Q: The target is a C_GCAxxG_C_C family protein from unclassified Bacteroides.

Target sequence: MSKDAAHKLFTTGLNCAQSVLAAKSDLTGLSVTDSLKIATGFGAGMAKMQQICGAVTGAYMVIGALHGRVNPDDEASRDKTYGLIGAFNRRFIELHGSLNCRELLGVDLQSEEGVEEADREGYFQSKCAKFVEDAEKIIDEILK

Starting binder: MTKFEEYYEKAKKAIEEGIPIEGLIYLLFLQIHYDDGEVDDPEALKALEEIRDLMLKNDPSYKNSKIFKVAEEKIKDLKQ

The two are predicted to dock like this:
């Protein structure tokens, strides 16, 4: 159906995590505004730390909103959420080789030289946009 | 109700309630569902233009935002 919502949002200047989470606002029941706020800090691999890719953490937030535990005694909800995240991680790693922003981009976004290379080579438009697109596809597949 | 119709109503509601960023995101969702062929081109263009115009009326400061420019660029492409 709608196959490019997260990618389209990413092209507007939203970060990877905002794009993935907000694209699924209908599914999660979170408002678009709340989705954007909650996901903000996960861009550039958690506030430019280049840890877990924002497309990946955005997917975790979607999965958690749907299946996450509310009652601390609800081990079944926790285990289901972990299982879905594990499935997401395996599929994302199969496609891209890592979950880690630094490894995925191959440049250090905390350095001026790394940012200049990413801009010059178009890594955000080519690599990150693909990560966002693939994260949305994997979410749709595992949540069937 | 189709997804296009649903997003149209959500975009209108968000703009009328003073939440322009939500309205623009729903306008982008409308454009995606237009590409899926859910409505005739004249109806889709009218709906997209109505939401754009409602946005400009209710919060004109967003006309310079990147998200508005992306949405407007698609509308211009569809009118060719």
């Amino acid at each position: 159906m709608s196959k490019d919502a997260a990618h389209k949002l990413f092209t507007t200047g939203l970060n990877c995590a905002q794009s993935v989470l907000a694209a699924k606002s209908d599914l999660t029941g979170l408002s678009v505004t709340d989705s954007l706020k909650i996901a903000t800090g996960f861009g550039a691999g958690m506030a430019k730390m280049q840890q877990i890719c924002g497309a990946v953490t955005g997917a975790y937030m979607v999965i958690g909103a749907l299946h996450g535990r509310v009652n601390p005694d609800d081990e079944a909800s926790r285990d289901k959420t972990y299982g879905l995240i594990g499935a997401f991680n395996r599929r994302f790693i199969e496609l891209h080789g890592s979950l880690n922003c630094r490894e995925l981009l191959g440049v250090d976004l905390q350095s001026e030289e790394g940012v200049e290379e990413a801009d010059r080579e178009g890594y955000f438009q080519s690599k990150c946009a693909k990560f966002v697109e693939d994260a949305e596809k994997i979410i749709d597949e595992i949540l069937k | 109700m189709t997804k296009f119709e649903e997003y149209y109503e959500k975009a209108k509601k968000a703009i009328e309630e003073g939440i322009p960023i939500e309205g623009l995101i729903y306008l982008l969702f409308l454009q995606i569902h237009y590409d899926d062929g859910e409505v005739d081109d004249p109806e889709a263009l009218k709906a997209l233009e109505e939401i754009r115009d409602l946005m400009l009326k209710n919060d004109p400061s967003y006309k310079n935002s990147k998200i508005f420019k992306v949405a407007e660029e698609k509308i211009k492409d569809l009118k060719q």

A: All structures and binding effects here are estimated by computer, not measured.

Q: The first step puts aspartate in place of the binder's Glu22 and arginine in place of its Ile32, both in helix 2. Glu22 rests on the target's Val32 and hydrogen-bonds to Thr33, while Ile32 lies against the target's Ser2, Ala5 and Lys8. What happens?

A: The variant underperforms in silico, so the starting design remains the template, the best so far. No reliable bound arrangement emerges. Aspartate may be too short for the hydrogen bond, and arginine brings positive charge near the target's Lys8, but their effects cannot be separated.

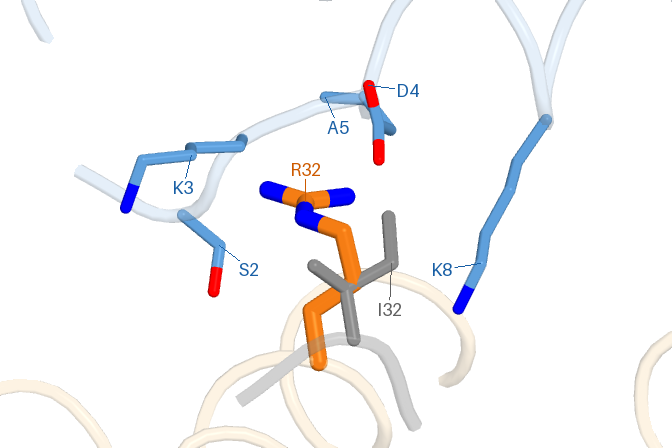
Arginine in place of Ile32 near the target's Ser2, Ala5 and Lys8, with the old side chain gray, the new one orange and target residues blue. Only one of the repeated predictions is pictured each time, with dashes for its possible hydrogen bonds; the description keeps to bonds found in a majority of the models.

Q: Next is methionine in place of Leu27, a helix 2 residue with no consistent target contact. How does it compare?

A: The calculation favors it, and it becomes the template. Met27 makes no consistent contact either, but the binder's Gln31 now leans on the target's Lys8. Any benefit is probably indirect, perhaps through how the helix settles.

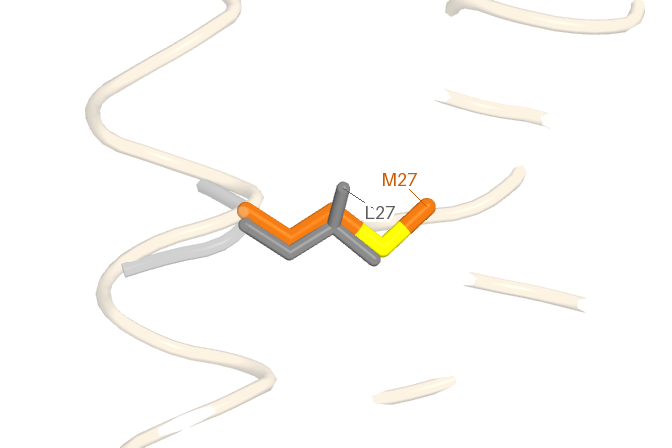
Methionine in place of Leu27, with no target residue near enough to draw.

Q: What about aspartate in place of Glu22 with lysine in place of Ile25? The binder's Glu22 touches the target's Val32 and hydrogen-bonds to both the side chain and backbone of Thr33. Ile25, also in helix 2, sits against the target's Leu9 and Val32.

A: This pair is strongly disfavored and is dropped. The model cannot place the binder with confidence. Burying lysine's charge among hydrophobic side chains is likely costly, and shortening the glutamate may add to the damage.

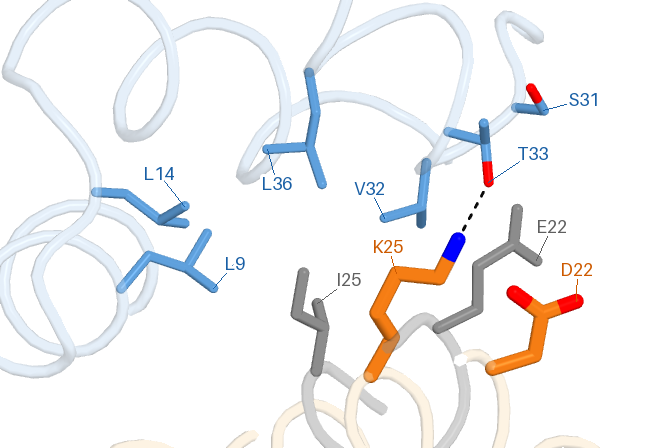
Lysine in place of Ile25 and aspartate in place of Glu22, near the target's Leu9, Val32, Thr33 and Leu36.

Q: Now the binder takes leucine in place of Lys10, phenylalanine in place of Ile25 and proline in place of Lys66. Lys10, in helix 1, forms a salt bridge with the target's Asp26. Ile25 meets the target's Leu9 and Val32, and Lys66, in helix 4, meets its Thr12. The result?

A: It underperforms badly in silico, leaving the template as it is. No dependable complex is predicted. Each change is suspect: leucine cannot form the salt bridge, phenylalanine may crowd its site, and proline tends to disrupt helices.

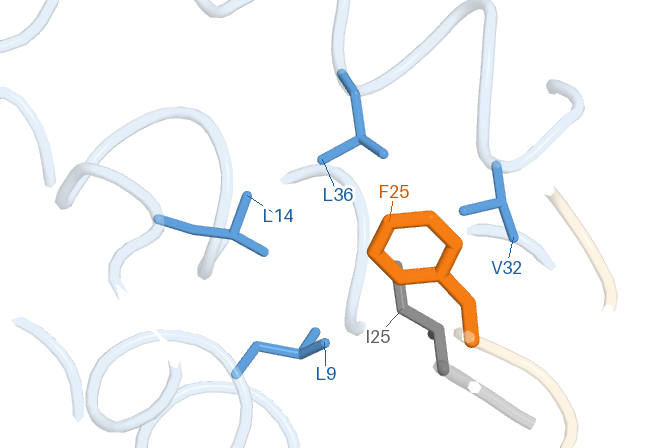
Phenylalanine in place of Ile25, near the target's Leu9, Leu14, Val32 and Leu36.

Q: And valine in place of Phe29, the helix 2 ring that lies on the target's Leu9 and Ala23?

A: The calculation disfavors it heavily, so Phe29 stays. This change alone leaves the binding position uncertain. Valine is hydrophobic too, but probably cannot fill the space the ring occupies.

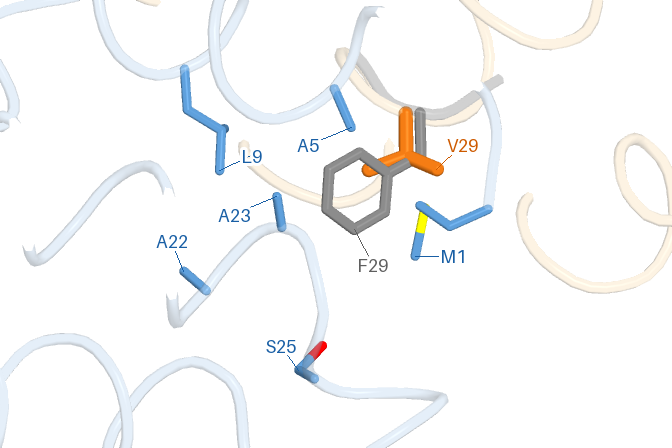
Valine in place of Phe29, overlaid on the template's pose near the target's Ala5, Leu9, Ala22 and Ala23.

Q: The next step has leucine in place of Ile19 and valine in place of Ile25. The binder's Ile19, in a loop, grazes the target's Thr33, and Ile25 contacts the target's Leu9 and Val32. How does it fare?

A: It outperforms the template in silico, and both changes carry forward. Leu19 and Val25 keep the same partners, so the contacts do not explain the gain. Valine evidently suffices at this hydrophobic spot, though neither change can claim the credit alone.

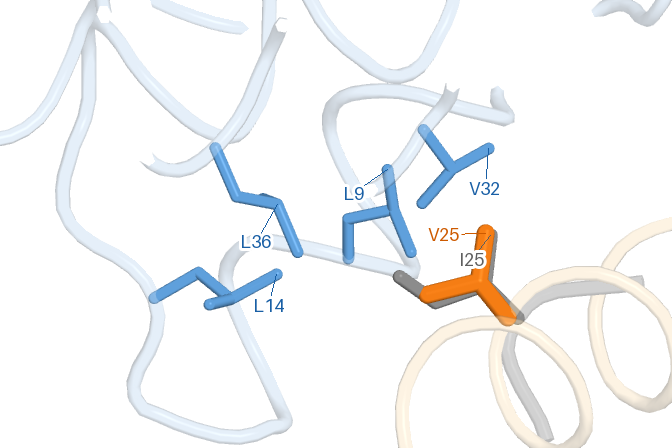
Valine in place of Ile25, near the target's Leu9, Leu14, Val32 and Leu36.

Q: What does threonine in place of Leu19 do, given that this loop leucine only brushes the target's Thr33?

A: It is disfavored, and leucine is retained. Thr19 has no stable contact, and the binder shifts. Its Ile21 picks up the target's Thr12 and Leu14, and its Leu28 reaches Ala5, but its Lys3 and Lys10 lose their salt bridges to the target's Asp26. Those losses seem to outweigh the new packing, even though the binder's Glu6 also moves away from Asp26's like charge.

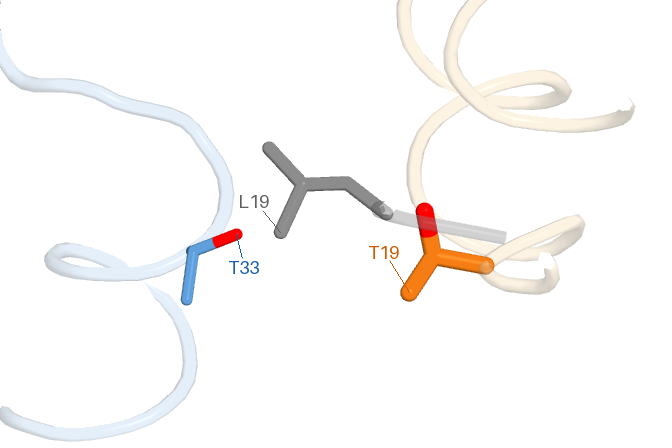
Threonine in place of Leu19, near the target's Thr33.

Q: Consider valine in place of Leu19, aspartate in place of Phe29 and glutamine in place of Ile67. On the target, Leu19 skims Thr33, Phe29 covers Ala5, Leu9 and Ala23, and Ile67, from helix 4, touches Thr12. What is predicted?

A: The variant falls far below the template in silico and is discarded. It has no convincing docked position. A charge at the hydrophobic site of Phe29 is a likely cause, given that valine there is already costly, but the other two changes may contribute.

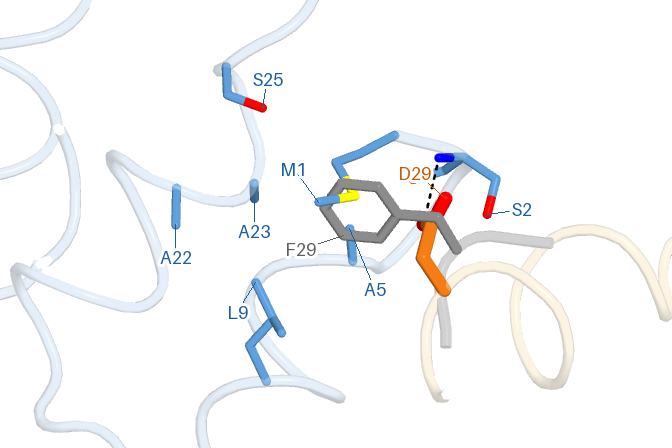
Aspartate in place of Phe29, near the target's Ala5, Leu9, Ala22 and Ala23.

Q: Then come isoleucine in place of Leu28, glutamate in place of Asp36 and valine in place of Ile51. The binder's Leu28 rests on the target's Lys8. Asp36, in helix 2, and Ile51, in helix 3, have no regular target partner. How do they do?

A: Together they are favored, giving a new template. Ile28 touches the target's Leu9 as well as Lys8, Glu36 just reaches the target's first three residues, and Val51 stays clear. In helix 4, Val70 now packs against the target's Lys8 and Glu73 forms a salt bridge with it. Fuller engagement of that lysine, along its carbon chain and at its charged tip, plausibly helps, though no single change is isolated.

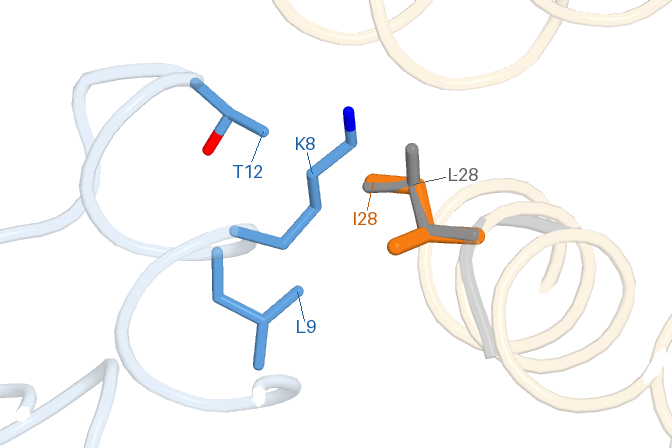
Isoleucine in place of Leu28, near the target's Lys8, Leu9 and Thr12.

Q: How about isoleucine in place of Gln31, a helix 2 residue that has no lasting target contact in this template?

A: That underperforms in silico and is not kept. Ile31 grazes the target's Lys8 and the binder's Ile32 gains contact with it, but Val70 and Glu73 both lose hold of that lysine, and Phe29 loses the target's Ala5. The extra hydrophobic group may disturb a better arrangement around Lys8.

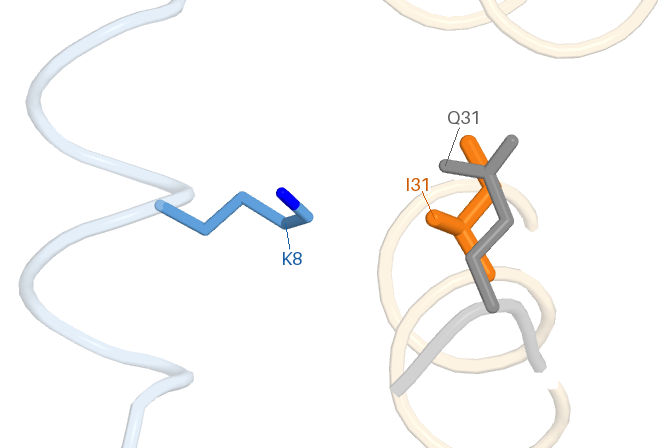
Isoleucine in place of Gln31, near the target's Lys8.

Q: In helix 1, Tyr7 lies against the target's Asp26. What follows from serine in place of Tyr7?

A: The calculation disfavors it by a wide margin, so tyrosine stays. Ser7 hardly reaches the target's Asp26, the binder's Lys3 loses its salt bridge there and Glu6 moves away, while Ile28 slips off the target's Leu9. The large ring probably braces this edge of the interface, which serine's hydroxyl alone cannot do.

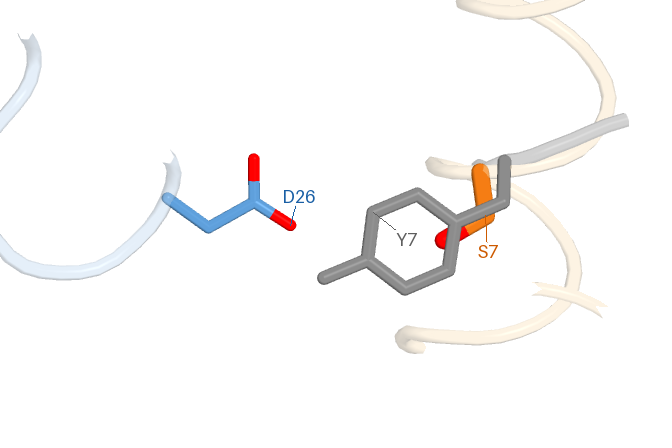
Serine in place of Tyr7, near the target's Asp26.

Q: Another step combines methionine in place of Ile21, lysine in place of Ser65 and glutamate in place of Asp77. Ile21, in helix 2, lightly touches the target's Leu36. Ser65, in a loop, and Asp77, in helix 4, make no persistent contact. Where does it land?

A: It underperforms the template in silico, and none of the three carries over. Met21 brushes the target's Leu14 instead, and the other two still have no partner. Such small contact differences leave the drop unexplained.

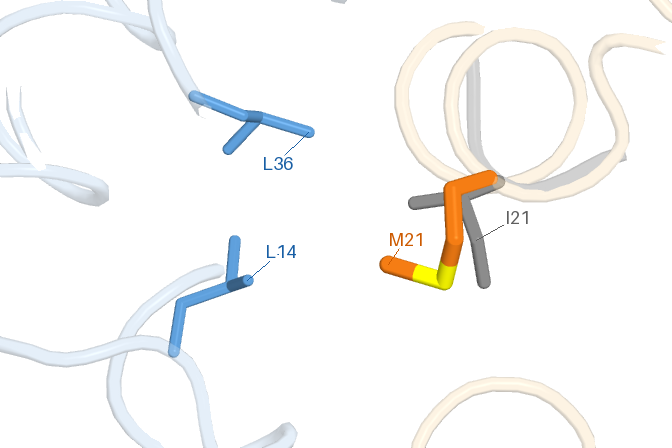
Methionine in place of Ile21, near the target's Leu14 and Leu36.

Q: What of leucine in place of Ile28, tyrosine in place of Phe29 and aspartate in place of Glu73? On the target, Ile28 contacts Lys8 and Leu9, Phe29 contacts Ala5, Leu9 and Ala23, and Glu73 pairs with the charge of Lys8.

A: The combination is sharply disfavored, and the template stands. Leu28 keeps only the target's Lys8, Tyr29 trades its packing for a hydrogen bond to the backbone of the target's Ala22, and Asp73 loses the salt bridge. One new hydrogen bond apparently cannot repay these combined losses.

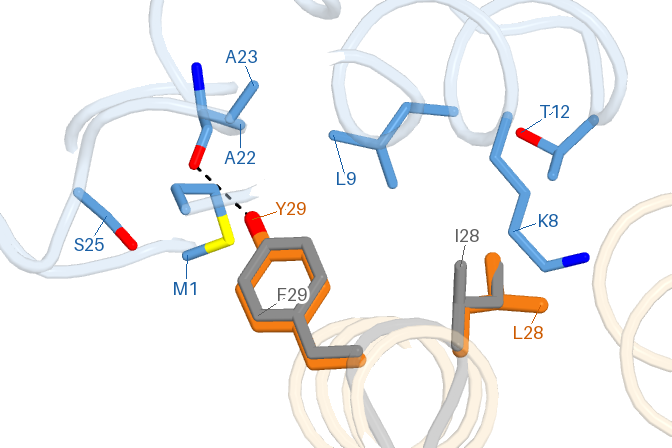
Tyrosine in place of Phe29 and leucine in place of Ile28, near the target's Lys8, Leu9, Ala22 and Ala23.

Q: Suppose the binder has phenylalanine in place of Tyr26 and aspartate in place of Glu36. Tyr26, in helix 2, rests on the target's Val32, and Glu36 skims the target's Met1, Ser2 and Lys3. What then?

A: The pair underperforms in silico and is set aside. Phe26 still meets the target's Val32, while Asp36 brushes only Ser2. The missing hydroxyl or the shorter acid could be responsible, and the contacts do not settle which.

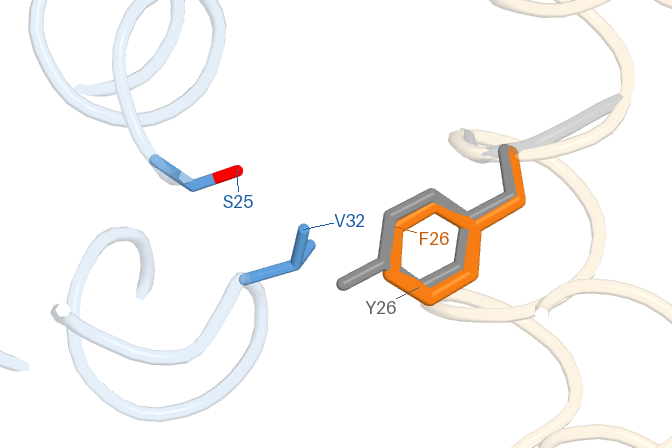
Phenylalanine in place of Tyr26, near the target's Ser25 and Val32.

Q: Next are glutamate in place of His33 and glutamine in place of Asp59. His33, in helix 2, grazes the target's Ser2, and the loop residue Asp59 has no steady partner. How do they compare?

A: They come out about level in silico, so the template is unchanged. Glu33 grazes the same serine and Gln59 remains out of contact, consistent with both being peripheral.

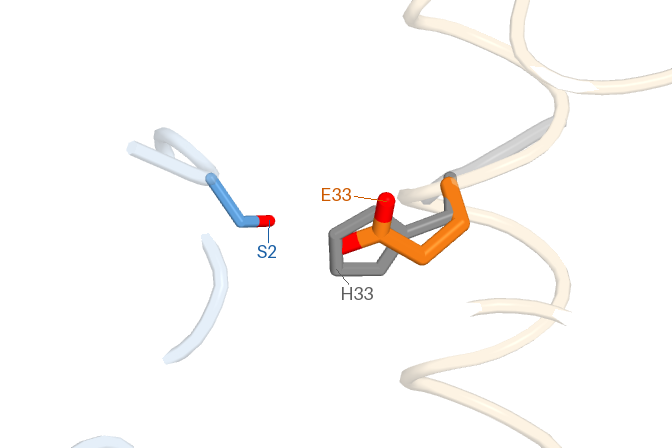
Glutamate in place of His33, near the target's Ser2.

Q: And glutamate in place of His33, which brushes the target's Ser2, combined with lysine in place of Ser65, which has no consistent contact?

A: The calculation favors this pairing, and it becomes the template. Glu33 now lightly touches the target's Lys3, where opposite charges might help, while Lys65 finds no partner. Both changes appear in earlier steps without a gain, so neither clearly earns the credit.

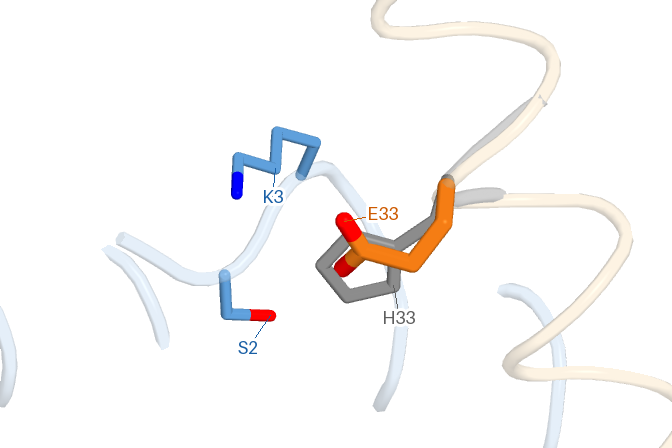
Glutamate in place of His33, near the target's Ser2 and Lys3.

Q: The binder's Glu36 now lies against the target's Lys3. What does aspartate in place of Glu36 do by itself?

A: It makes little difference in silico, and glutamate stays. Asp36 only skims the target's Ser2, and Phe29 loses contact with the target's Ala23. This tolerance suggests that the earlier drop owes more to phenylalanine in place of Tyr26, although the templates differ.

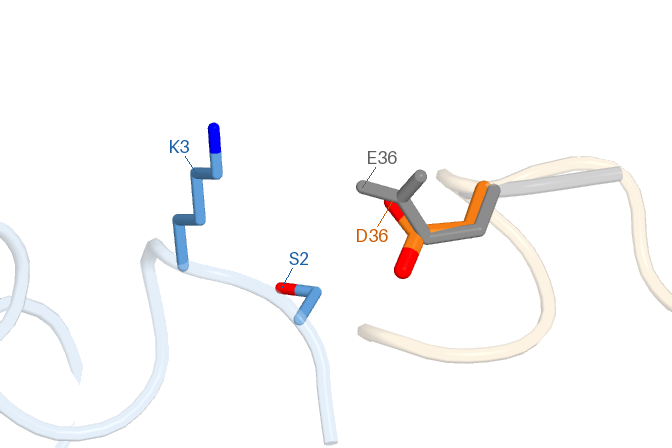
Aspartate in place of Glu36, near the target's Ser2 and Lys3.

Q: What about alanine in place of Val25, which sits against the target's Leu9 and Val32?

A: It underperforms by a large margin in silico, so valine is kept. Ala25 scarcely reaches either residue, and the binder's Ile28 also loses the target's Leu9. A lone methyl group probably leaves a gap in the hydrophobic center of the interface.

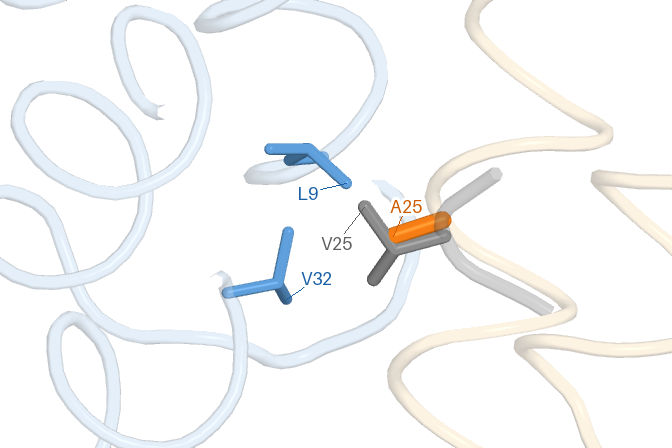
Alanine in place of Val25, near the target's Leu9 and Val32.

Q: Which design is best overall?

A: It is the template that gains Glu33 and Lys65, and it also carries Leu19, Val25, Met27, Ile28, Glu36 and Val51. It far outperforms the starting design in silico, with a confidently modelled interface.

Final binder: MTKFEEYYEKAKKAIEEGLPIEGLVYMIFLQIEYDEGEVDDPEALKALEEVRDLMLKNDPSYKNKKIFKVAEEKIKDLKQ

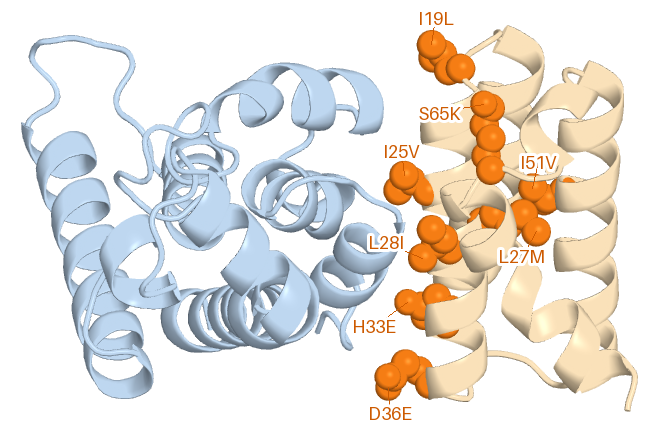
The whole final complex, with the target pale blue, the binder pale orange and side chains that differ from the start as orange spheres.

Q: What does this target want from a binder?

A: The predictions favor a closely fitted hydrophobic patch on helix 2, facing the target's Leu9, Ala23 and Val32. That means valine or isoleucine at binder position 25 and phenylalanine at 29, with isoleucine at 28 spanning the target's Lys8 and Leu9.

Around that patch, the favored design sets Tyr7 and Lys10 against the target's Asp26, Tyr26 on the target's Val32, and Glu22 within hydrogen-bonding reach of its Thr33. From helix 4, Lys66, Ile67 and Val70 cover the target's Thr12, while Val70 and Glu73 hold its Lys8. Apart from Tyr7, these roles rest on modelled contacts and combined changes. Aspartate and glutamate fare alike at binder position 36.

The clearest thing to avoid is shrinking binder residues 7, 25 or 29. Threonine at 19 and isoleucine at 31 are also disfavored. So is every variant with a charge at 25 or 29, a larger ring at either, or a shorter acid at 22 or 73, though each of those comes with other changes.